Researcher: The target is a putative stress protein (General stress protein 26) from Alphaproteobacteria.

Target sequence: MAAPTKETIAEAMRELDICMMTTTGDGGWMVSRPMSNNAQVDWDGDNWFFSRPDTRKMRDIQRDPRVTLDFEGDGTWITIRGEAKVHTDAELMREHWTPDIETWFGGDLDPDKVRLIQVEAVEAEIYGRDEGIVKMS

Starting binder sequence: SIKYFDWDEIKQHPEIVLFVDPEHLKKFLEAELRHVARKHGLSPEKVQEFQDMIDEAIELFKQGDEKGVEVVKEIIELLESQ

Folding the sequences together gives this model.
């Protein structure tokens, strides 16, 4: 089998709309929660999430930006090892703002009440129908 | 209905799940169940108990019954107490 590429990961991820996001919690322990991989059908090495500023994931990321995203479905597993960047720029937020996200947050984009999390992949690993590691940088 | 869910925020606003697509919500709850079961070594009987509660909540939502919100709240609280 040929080694996986960035496109291999992107194609597999199109069908996986939920991931587990793992952050470093209080005292250095890993904590995970499910997150929607909403509208990120053309994965290019980044995963984008909105969050309110006062959530556990936001506190964890601000303390330690290392994040793991784990996708599972249809006999495929993807692990993204990445670094989170937190954005407050309204124009960048609008690029990622969708009707579903608007409904979740209860209205129009208010840049003061949300944060945009960019998880930049350092490495992606895939198992199942395809297997191997793709290093992003 | 929407296909968005954020676990960290739901405890404070559980009624928002009424807007979530039932099948998306089911995937979310089952993902957390698998995570908790693995992390805490839940018995097969306990896992089935949670799965039954998830199935109940989803059926209520498909029927348009808002009682599903209370079931989801209970699922979340019980999973976090493991």
């Amino acid at each position: 089998m040929a080694a996986p590429t960035k496109e291999t990961i992107a194609e597999a991820m199109r069908e996986l709309d939920i991931c587990m996001m793992t952050t470093t919690g209080d005292g250095g322990w890993m904590v995970s929660r499910p997150m929607s991989n909403n509208a990120q059908v053309d994965w290019d090495g980044d995963n984008w999430f909105f969050s309110r500023p006062d959530t556990r994931k936001m506190r964890d990321i601000q303390r330690d930006p290392r994040v793991t995203l784990d996708f599972e479905g249809d006999g495929t597993w993807i692990t993204i090892r990445g670094e989170a960047k937190v954005h407050t720029d309204a124009e960048l937020m609008r690029e990622h703002w969708t009707p579903d996200i608007e409904t979740w947050f209860g209205g129009d984009l208010d840049p003061d009440k949300v944060r945009l999390i960019q998880v930049e992949a350092v490495e992606a690993e895939i198992y199942g129908r395809d297997e191997g590691i793709v290093k992003m940088s | 209905s929407i296909k968005y869910f954020d676990w960290d925020e739901i405890k404070q606003h559980p009624e928002i799940v009424l807007f979530v697509d039932p099948e998306h919500l089911k995937k979310f709850l089952e993902a957390e169940l698998r995570h908790v079961a693995r992390k805490h070594g839940l018995s097969p009987e306990k896992v089935q108990e949670f799965q039954d509660m998830i199935d109940e909540a989803i059926e209520l939502f498909k029927q348009g019954d808002e009682k599903g919100v209370e079931v989801v709240k209970e699922i979340i609280e019980l999973l976090e107490s493991q």

Modeller: All structures and outcomes here come from computation, not from laboratory measurement.

Researcher: What does D8A, in the binder's first helix, do?

Modeller: It gives a poorer predicted binder. In the starting design, binder Asp8 forms salt bridges with target Arg33 and Lys57, hydrogen bonds to the Lys57 backbone and rests against Thr55. A carboxylate suits this positively charged patch, and alanine's methyl group can make none of those polar bonds. The candidate has no reliable pose, so that explanation is an inference. The starting design remains the template, meaning the best design so far, on which each swap is made.

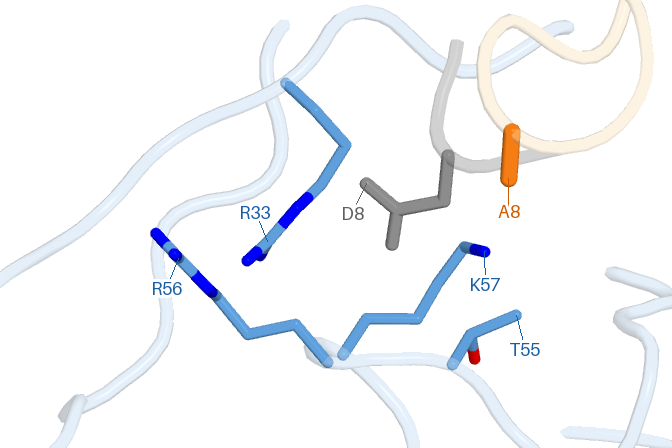
D8A beside target Arg33, Thr55 and Lys57, with the old side chain gray, the new one orange and target residues blue. These views use one predicted model apiece and draw its polar contacts as dashes; the text follows the consensus of the predictions, so the two can differ.

Researcher: And D8S at the same position?

Modeller: That candidate is predicted to bind far worse than the template. Its placement is uncertain, but serine's hydroxyl is presumably no substitute for a negative charge between two basic target residues. The contacts do not explain why it costs more than alanine.

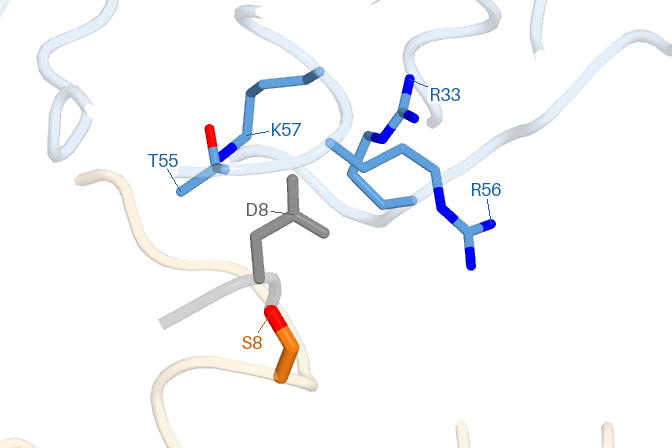
D8S with target Arg33, Thr55, Arg56 and Lys57.

Researcher: How about E9Y+F28D, in the first and third helices?

Modeller: The pair is far inferior by the score, with no dependable pose. In the template, binder Glu9 forms a salt bridge with target Arg52, hydrogen bonds to its backbone and to Trp104, and touches Phe105. Binder Phe28 lies on target Ile18, Pro34 and Met35. One swap removes a paired charge and the other puts a charge against a nonpolar patch, so either could hurt.

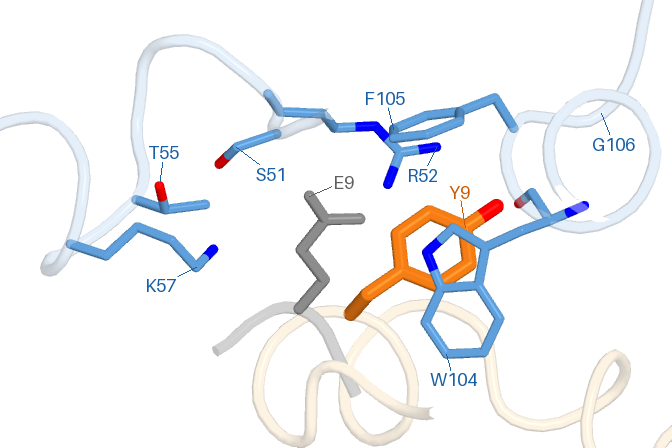
E9Y laid onto the template's pose, near target Arg52, Trp104 and Phe105.

Researcher: What happens with D8Q?

Modeller: It is a much poorer predicted binder. Glutamine can hydrogen bond, but it is neutral and longer than aspartate, so it cannot keep the salt bridges to target Arg33 and Lys57. That is the likely cost, though its own contacts cannot be assigned with confidence.

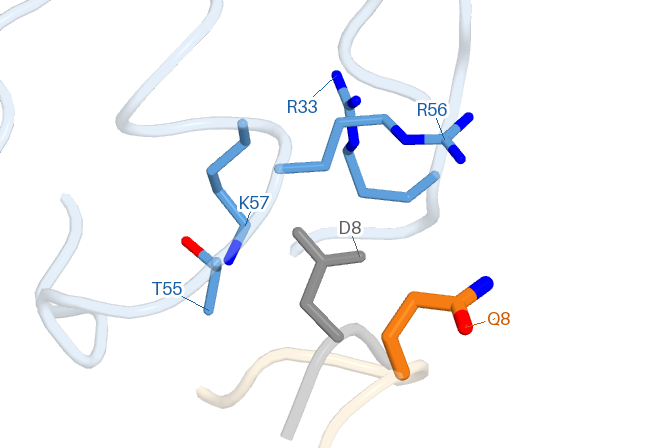
D8Q among target Arg33, Thr55, Arg56 and Lys57.

Researcher: And E9Y alone?

Modeller: This is predicted to bind worse, and its pose is unresolved. A bulky neutral ring probably cannot replace the acid facing target Arg52. The drop is smaller than with E9Y+F28D, which suggests that replacing binder Phe28 does additional harm.

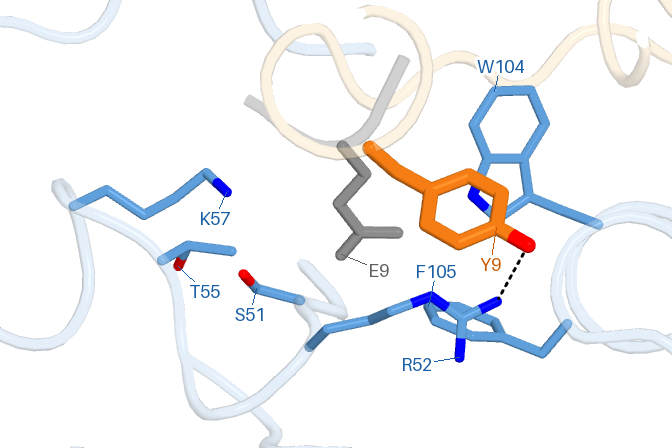
E9Y next to target Arg52, Trp104 and Phe105.

Researcher: What about I2Y, in the binder's opening loop?

Modeller: By the score it is far inferior. Binder Ile2 nestles against target Asp100, Thr103 and Trp104. Tyrosine's long, flat side chain may not fit where a compact branched one does, but there is no trustworthy pose to confirm a clash.

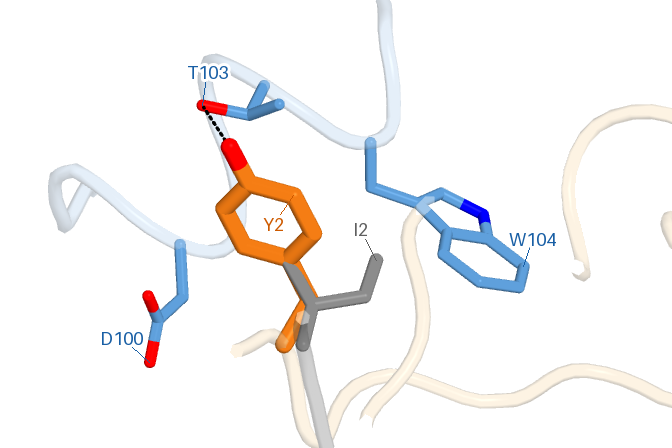
I2Y with target Asp100, Thr103 and Trp104.

Researcher: How does E9D fare?

Modeller: It is a better predicted binder and becomes the template. Binder Asp9 keeps the salt bridge to target Arg52 and the hydrogen bond to Trp104, and now sits against Trp104 instead of Phe105. The bond to the Arg52 backbone goes, as does binder His24's contact with target Ile18. The shorter acid may hold the same charge in place with less flexibility to give up on binding.

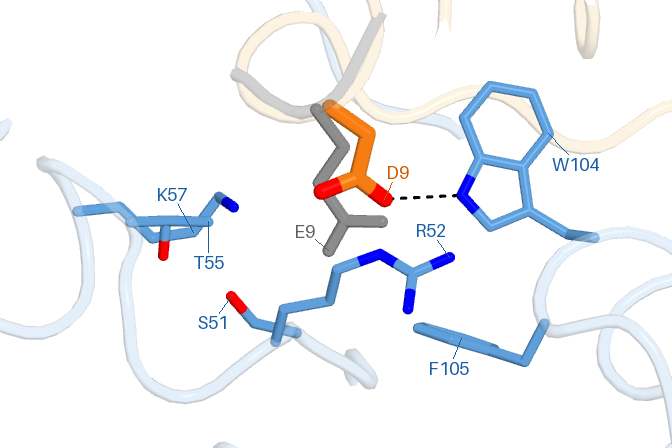
E9D beside target Arg52, Trp104 and Phe105.

Researcher: What comes of F19Y+R34M, in the second and third helices?

Modeller: Predicted binding is far worse than for the E9D template, and the candidate cannot be placed reliably. Binder Phe19 touches target Thr103 in the template, while binder Arg34 forms a salt bridge with target Glu72. Tyrosine adds a hydroxyl that needs room, and methionine removes the charge. Their effects cannot be separated here.

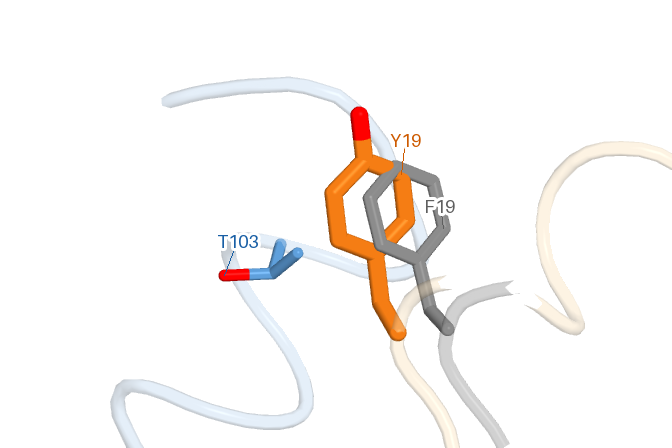
F19Y beside target Thr103.

Researcher: And F19L?

Modeller: This candidate is superior by the score, so Leu19 joins Asp9 in the template. Leucine still meets target Thr103. Binder Tyr4 gains contact with target Phe105, and binder His24 regains target Ile18. Meanwhile binder Phe5 loses its backbone-to-backbone hydrogen bond with target Ser36, and binder Asp6 and Trp7 lose touch with target Met35 and Arg33, respectively. A smaller side chain may let the binder settle differently, but these mixed changes give no clear cause.

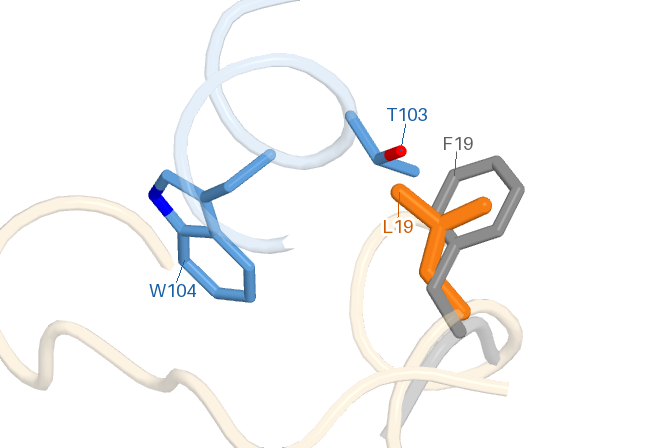
F19L with target Thr103 and Trp104.

Researcher: What does D9Q do?

Modeller: It is predicted to bind worse, so Asp9 stays. Glutamine still touches target Arg52 and Trp104 and keeps the hydrogen bond to the tryptophan, but the salt bridge is gone. Binder Ile10 also slips off Trp104. With so much else preserved, the negative charge looks like the important loss.

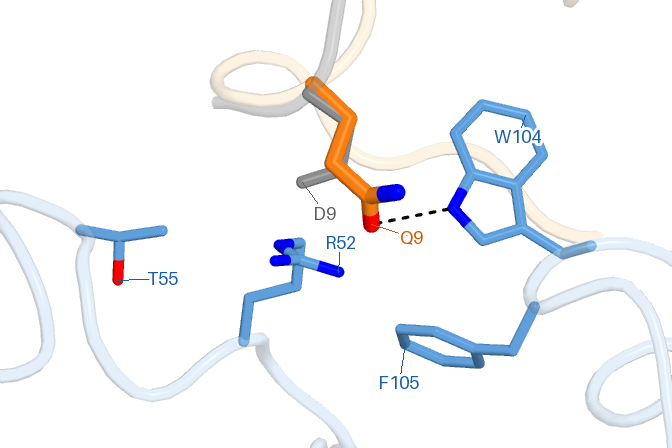
D9Q near target Arg52, Thr55, Trp104 and Phe105.

Researcher: How about I16L+E32M, in the second and third helices?

Modeller: Together they make a better predicted binder, and both enter the template. Binder Leu16 lies against target Trp104 as isoleucine does, and binder Met32 takes over glutamate's contact with target Pro34. The opening loop regains its backbone pairing with target Ser36 and its contact with Met35, while binder Tyr4 leaves target Phe105 and binder Phe5 leaves target Trp104. Leucine may fit the indole ring better, or methionine may suit the nonpolar proline, but neither swap can take the credit alone.

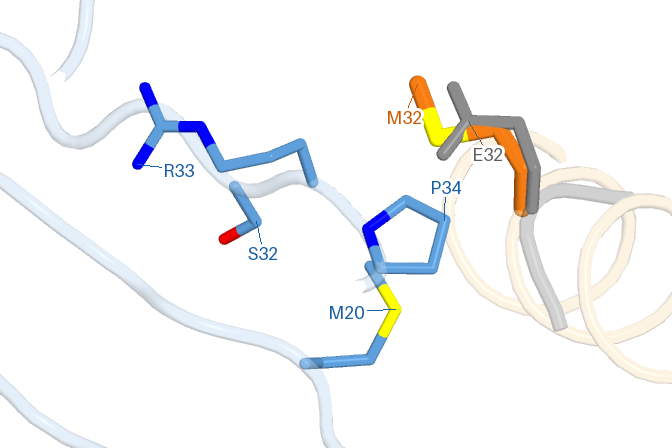
E32M with target Met20, Ser32, Arg33 and Pro34.

Researcher: What about K39M, further along the third helix?

Modeller: It is about level by the score, and the template stands. Binder Lys39 only grazes target Met30, and methionine finds no lasting partner, as might be expected at the edge of an interface.

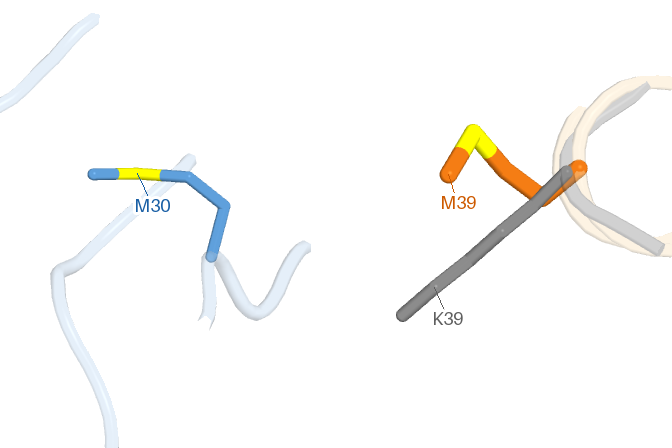
K39M near target Met30.

Researcher: And K27R+M32S, both in that helix?

Modeller: Predicted binding is essentially unchanged, so neither is kept. Binder Arg27 preserves lysine's salt bridge to target Asp17 and its contact with Ile18, and the new serine still reaches target Pro34. Hydrogen bonds appear from binder His35 to target Ser32 and from binder Lys39 to the target's Met30 backbone, but the loop's backbone pairing with target Ser36 disappears. The swaps may each be neutral, or they may offset one another.

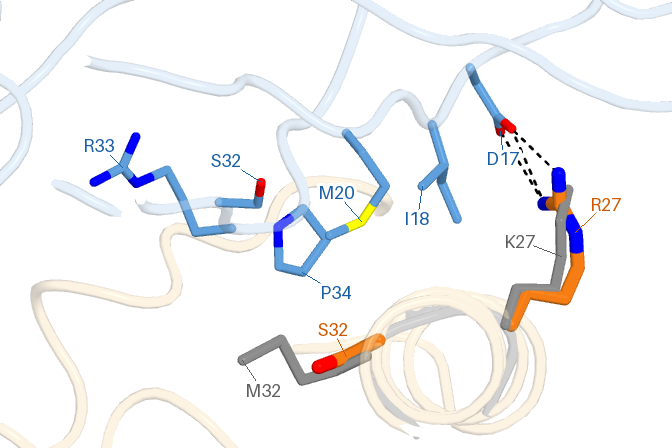
K27R+M32S with target Asp17, Ile18, Met20 and Pro34.

Researcher: What is the result of D8N+L16A?

Modeller: A far poorer predicted binder. Asparagine is nearly aspartate's shape, yet binder Asn8 retains only the contact with target Thr55, losing both salt bridges and the bond to the Lys57 backbone. Binder Ala16 still touches target Trp104, though with a much smaller side chain. The lost charge fits the other results at position 8, but alanine may share the blame.

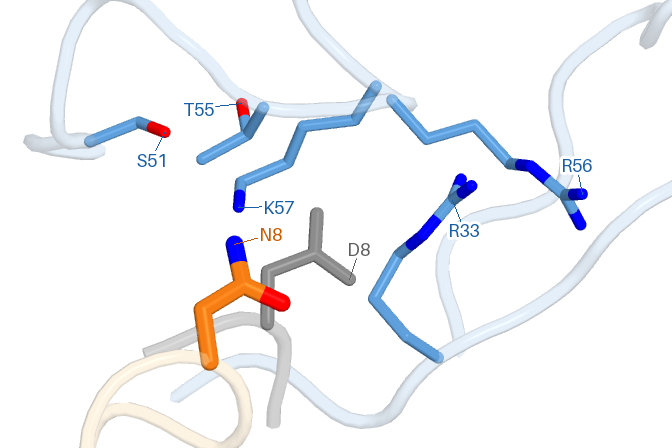
D8N among target Arg33, Thr55 and Lys57.

Researcher: How does L19G compare?

Modeller: It is predicted to bind about as well as the template, which keeps Leu19. Glycine gives up the contact with target Thr103, so that contact seems dispensable. Elsewhere, binder Tyr4 and Phe5 pick up target Phe105 and Trp104, while some contacts with target Met35, Ser36 and Lys57 lapse. The benefit of F19L may therefore owe more to removing the ring than to adding leucine.

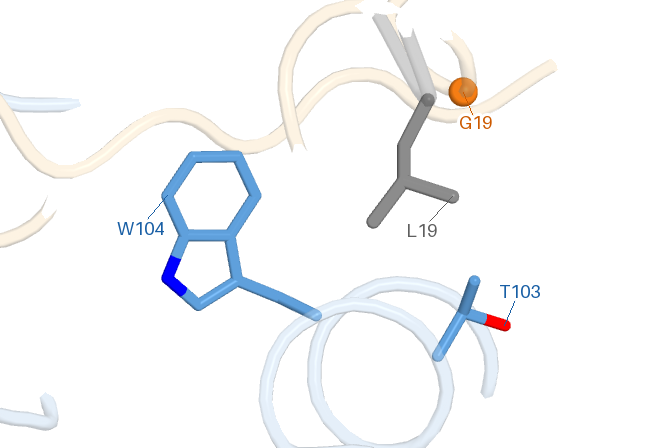
L19G beside target Thr103 and Trp104.

Researcher: What about F5A+K39V, in the opening loop and third helix?

Modeller: The pair is superior by the score, and both swaps are carried forward. Binder Ala5 keeps the hydrogen bonds to target Ser36, which use the binder's backbone and need no ring, and it also touches Trp104. Binder Val39 makes no consistent contact. Binder Leu19 now reaches target Trp104 and binder His24 hydrogen bonds to target Asp17, although binder Phe28 leaves target Ser36. Less bulk may help the loop seat itself, but a contribution from valine cannot be excluded.

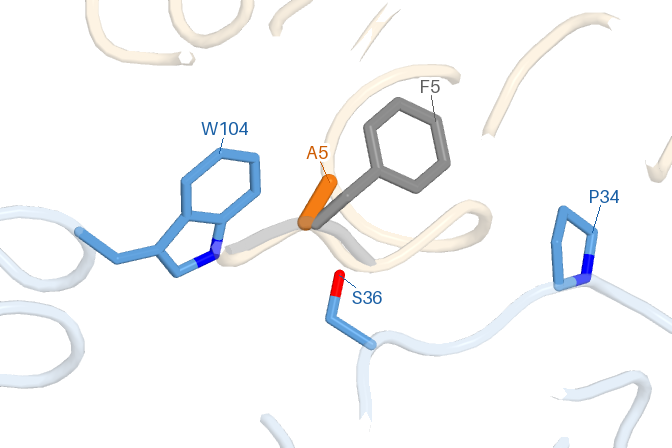
F5A with target Pro34, Ser36 and Trp104.

Researcher: And D9L+M32I?

Modeller: That candidate is predicted to bind far worse, and neither swap is kept. Binder Leu9 presses against target Arg52, Trp104 and Phe105 but forms neither the salt bridge nor the hydrogen bond. Binder Ile32 still meets target Pro34, while binder Ala5, Asp6 and Trp7 each lose an interaction. Losing the acid fits the other results at position 9, though the branched isoleucine could also disturb its helix.

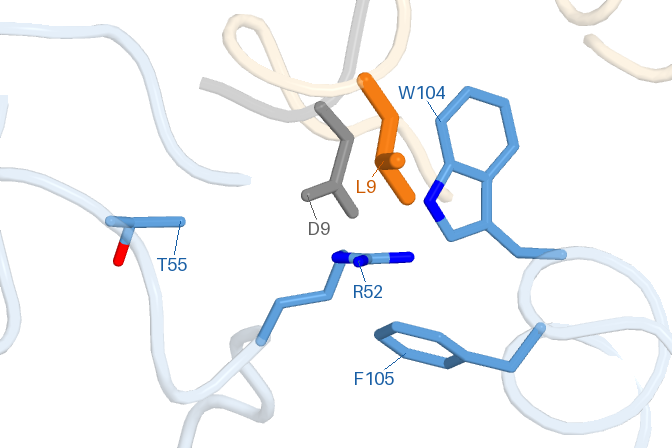
D9L near target Arg52, Trp104 and Phe105.

Researcher: Which design is best overall?

Modeller: The one carrying F5A+E9D+I16L+F19L+E32M+K39V. It is a far better predicted binder than the starting design, and its interface is modelled with confidence.

Final sequence: SIKYADWDDIKQHPELVLLVDPEHLKKFLEAMLRHVARVHGLSPEKVQEFQDMIDEAIELFKQGDEKGVEVVKEIIELLESQ

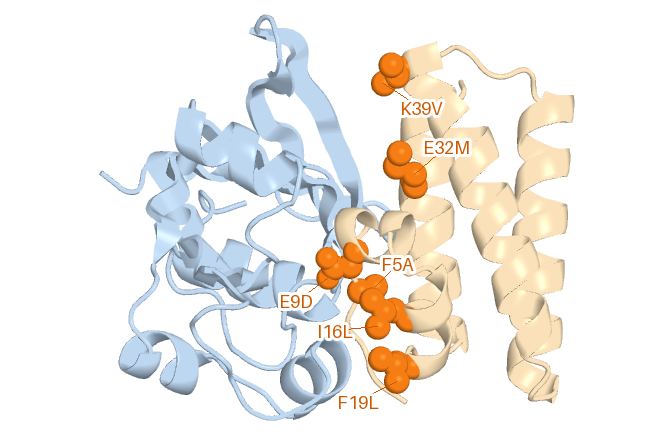
The whole final complex, with the target pale blue, the binder pale orange and side chains that differ from the start as orange spheres.

Researcher: So what does this target want from a binder?

Modeller: The predictions most clearly favor aspartates at binder positions 8 and 9, facing the basic patch around target Lys57 and Arg52. Every candidate that removes either charge does worse, and at position 9 the shorter acid is preferred.

Around target Trp104, they favor nonpolar binder side chains: Ile2, Ala5, Ile10, Leu16, Leu19 and Val20, along with the ring of Tyr4. The binder's backbone at positions 5 and 7 hydrogen bonds to the target strand at Ser36 and Pro34. In the third helix, binder Phe28 covers target Ile18, Pro34 and Met35, and appears to need a hydrophobic side chain. Binder His24 and Lys27 engage target Asp17, and binder Arg34 and Arg38 pair with target Glu72, though no candidate isolates their worth. Binder positions 32 and 39 seem more tolerant.

The predictions argue against neutral residues at binder positions 8 and 9, tyrosine at 2, and probably an acid at 28 or an aromatic ring at 19.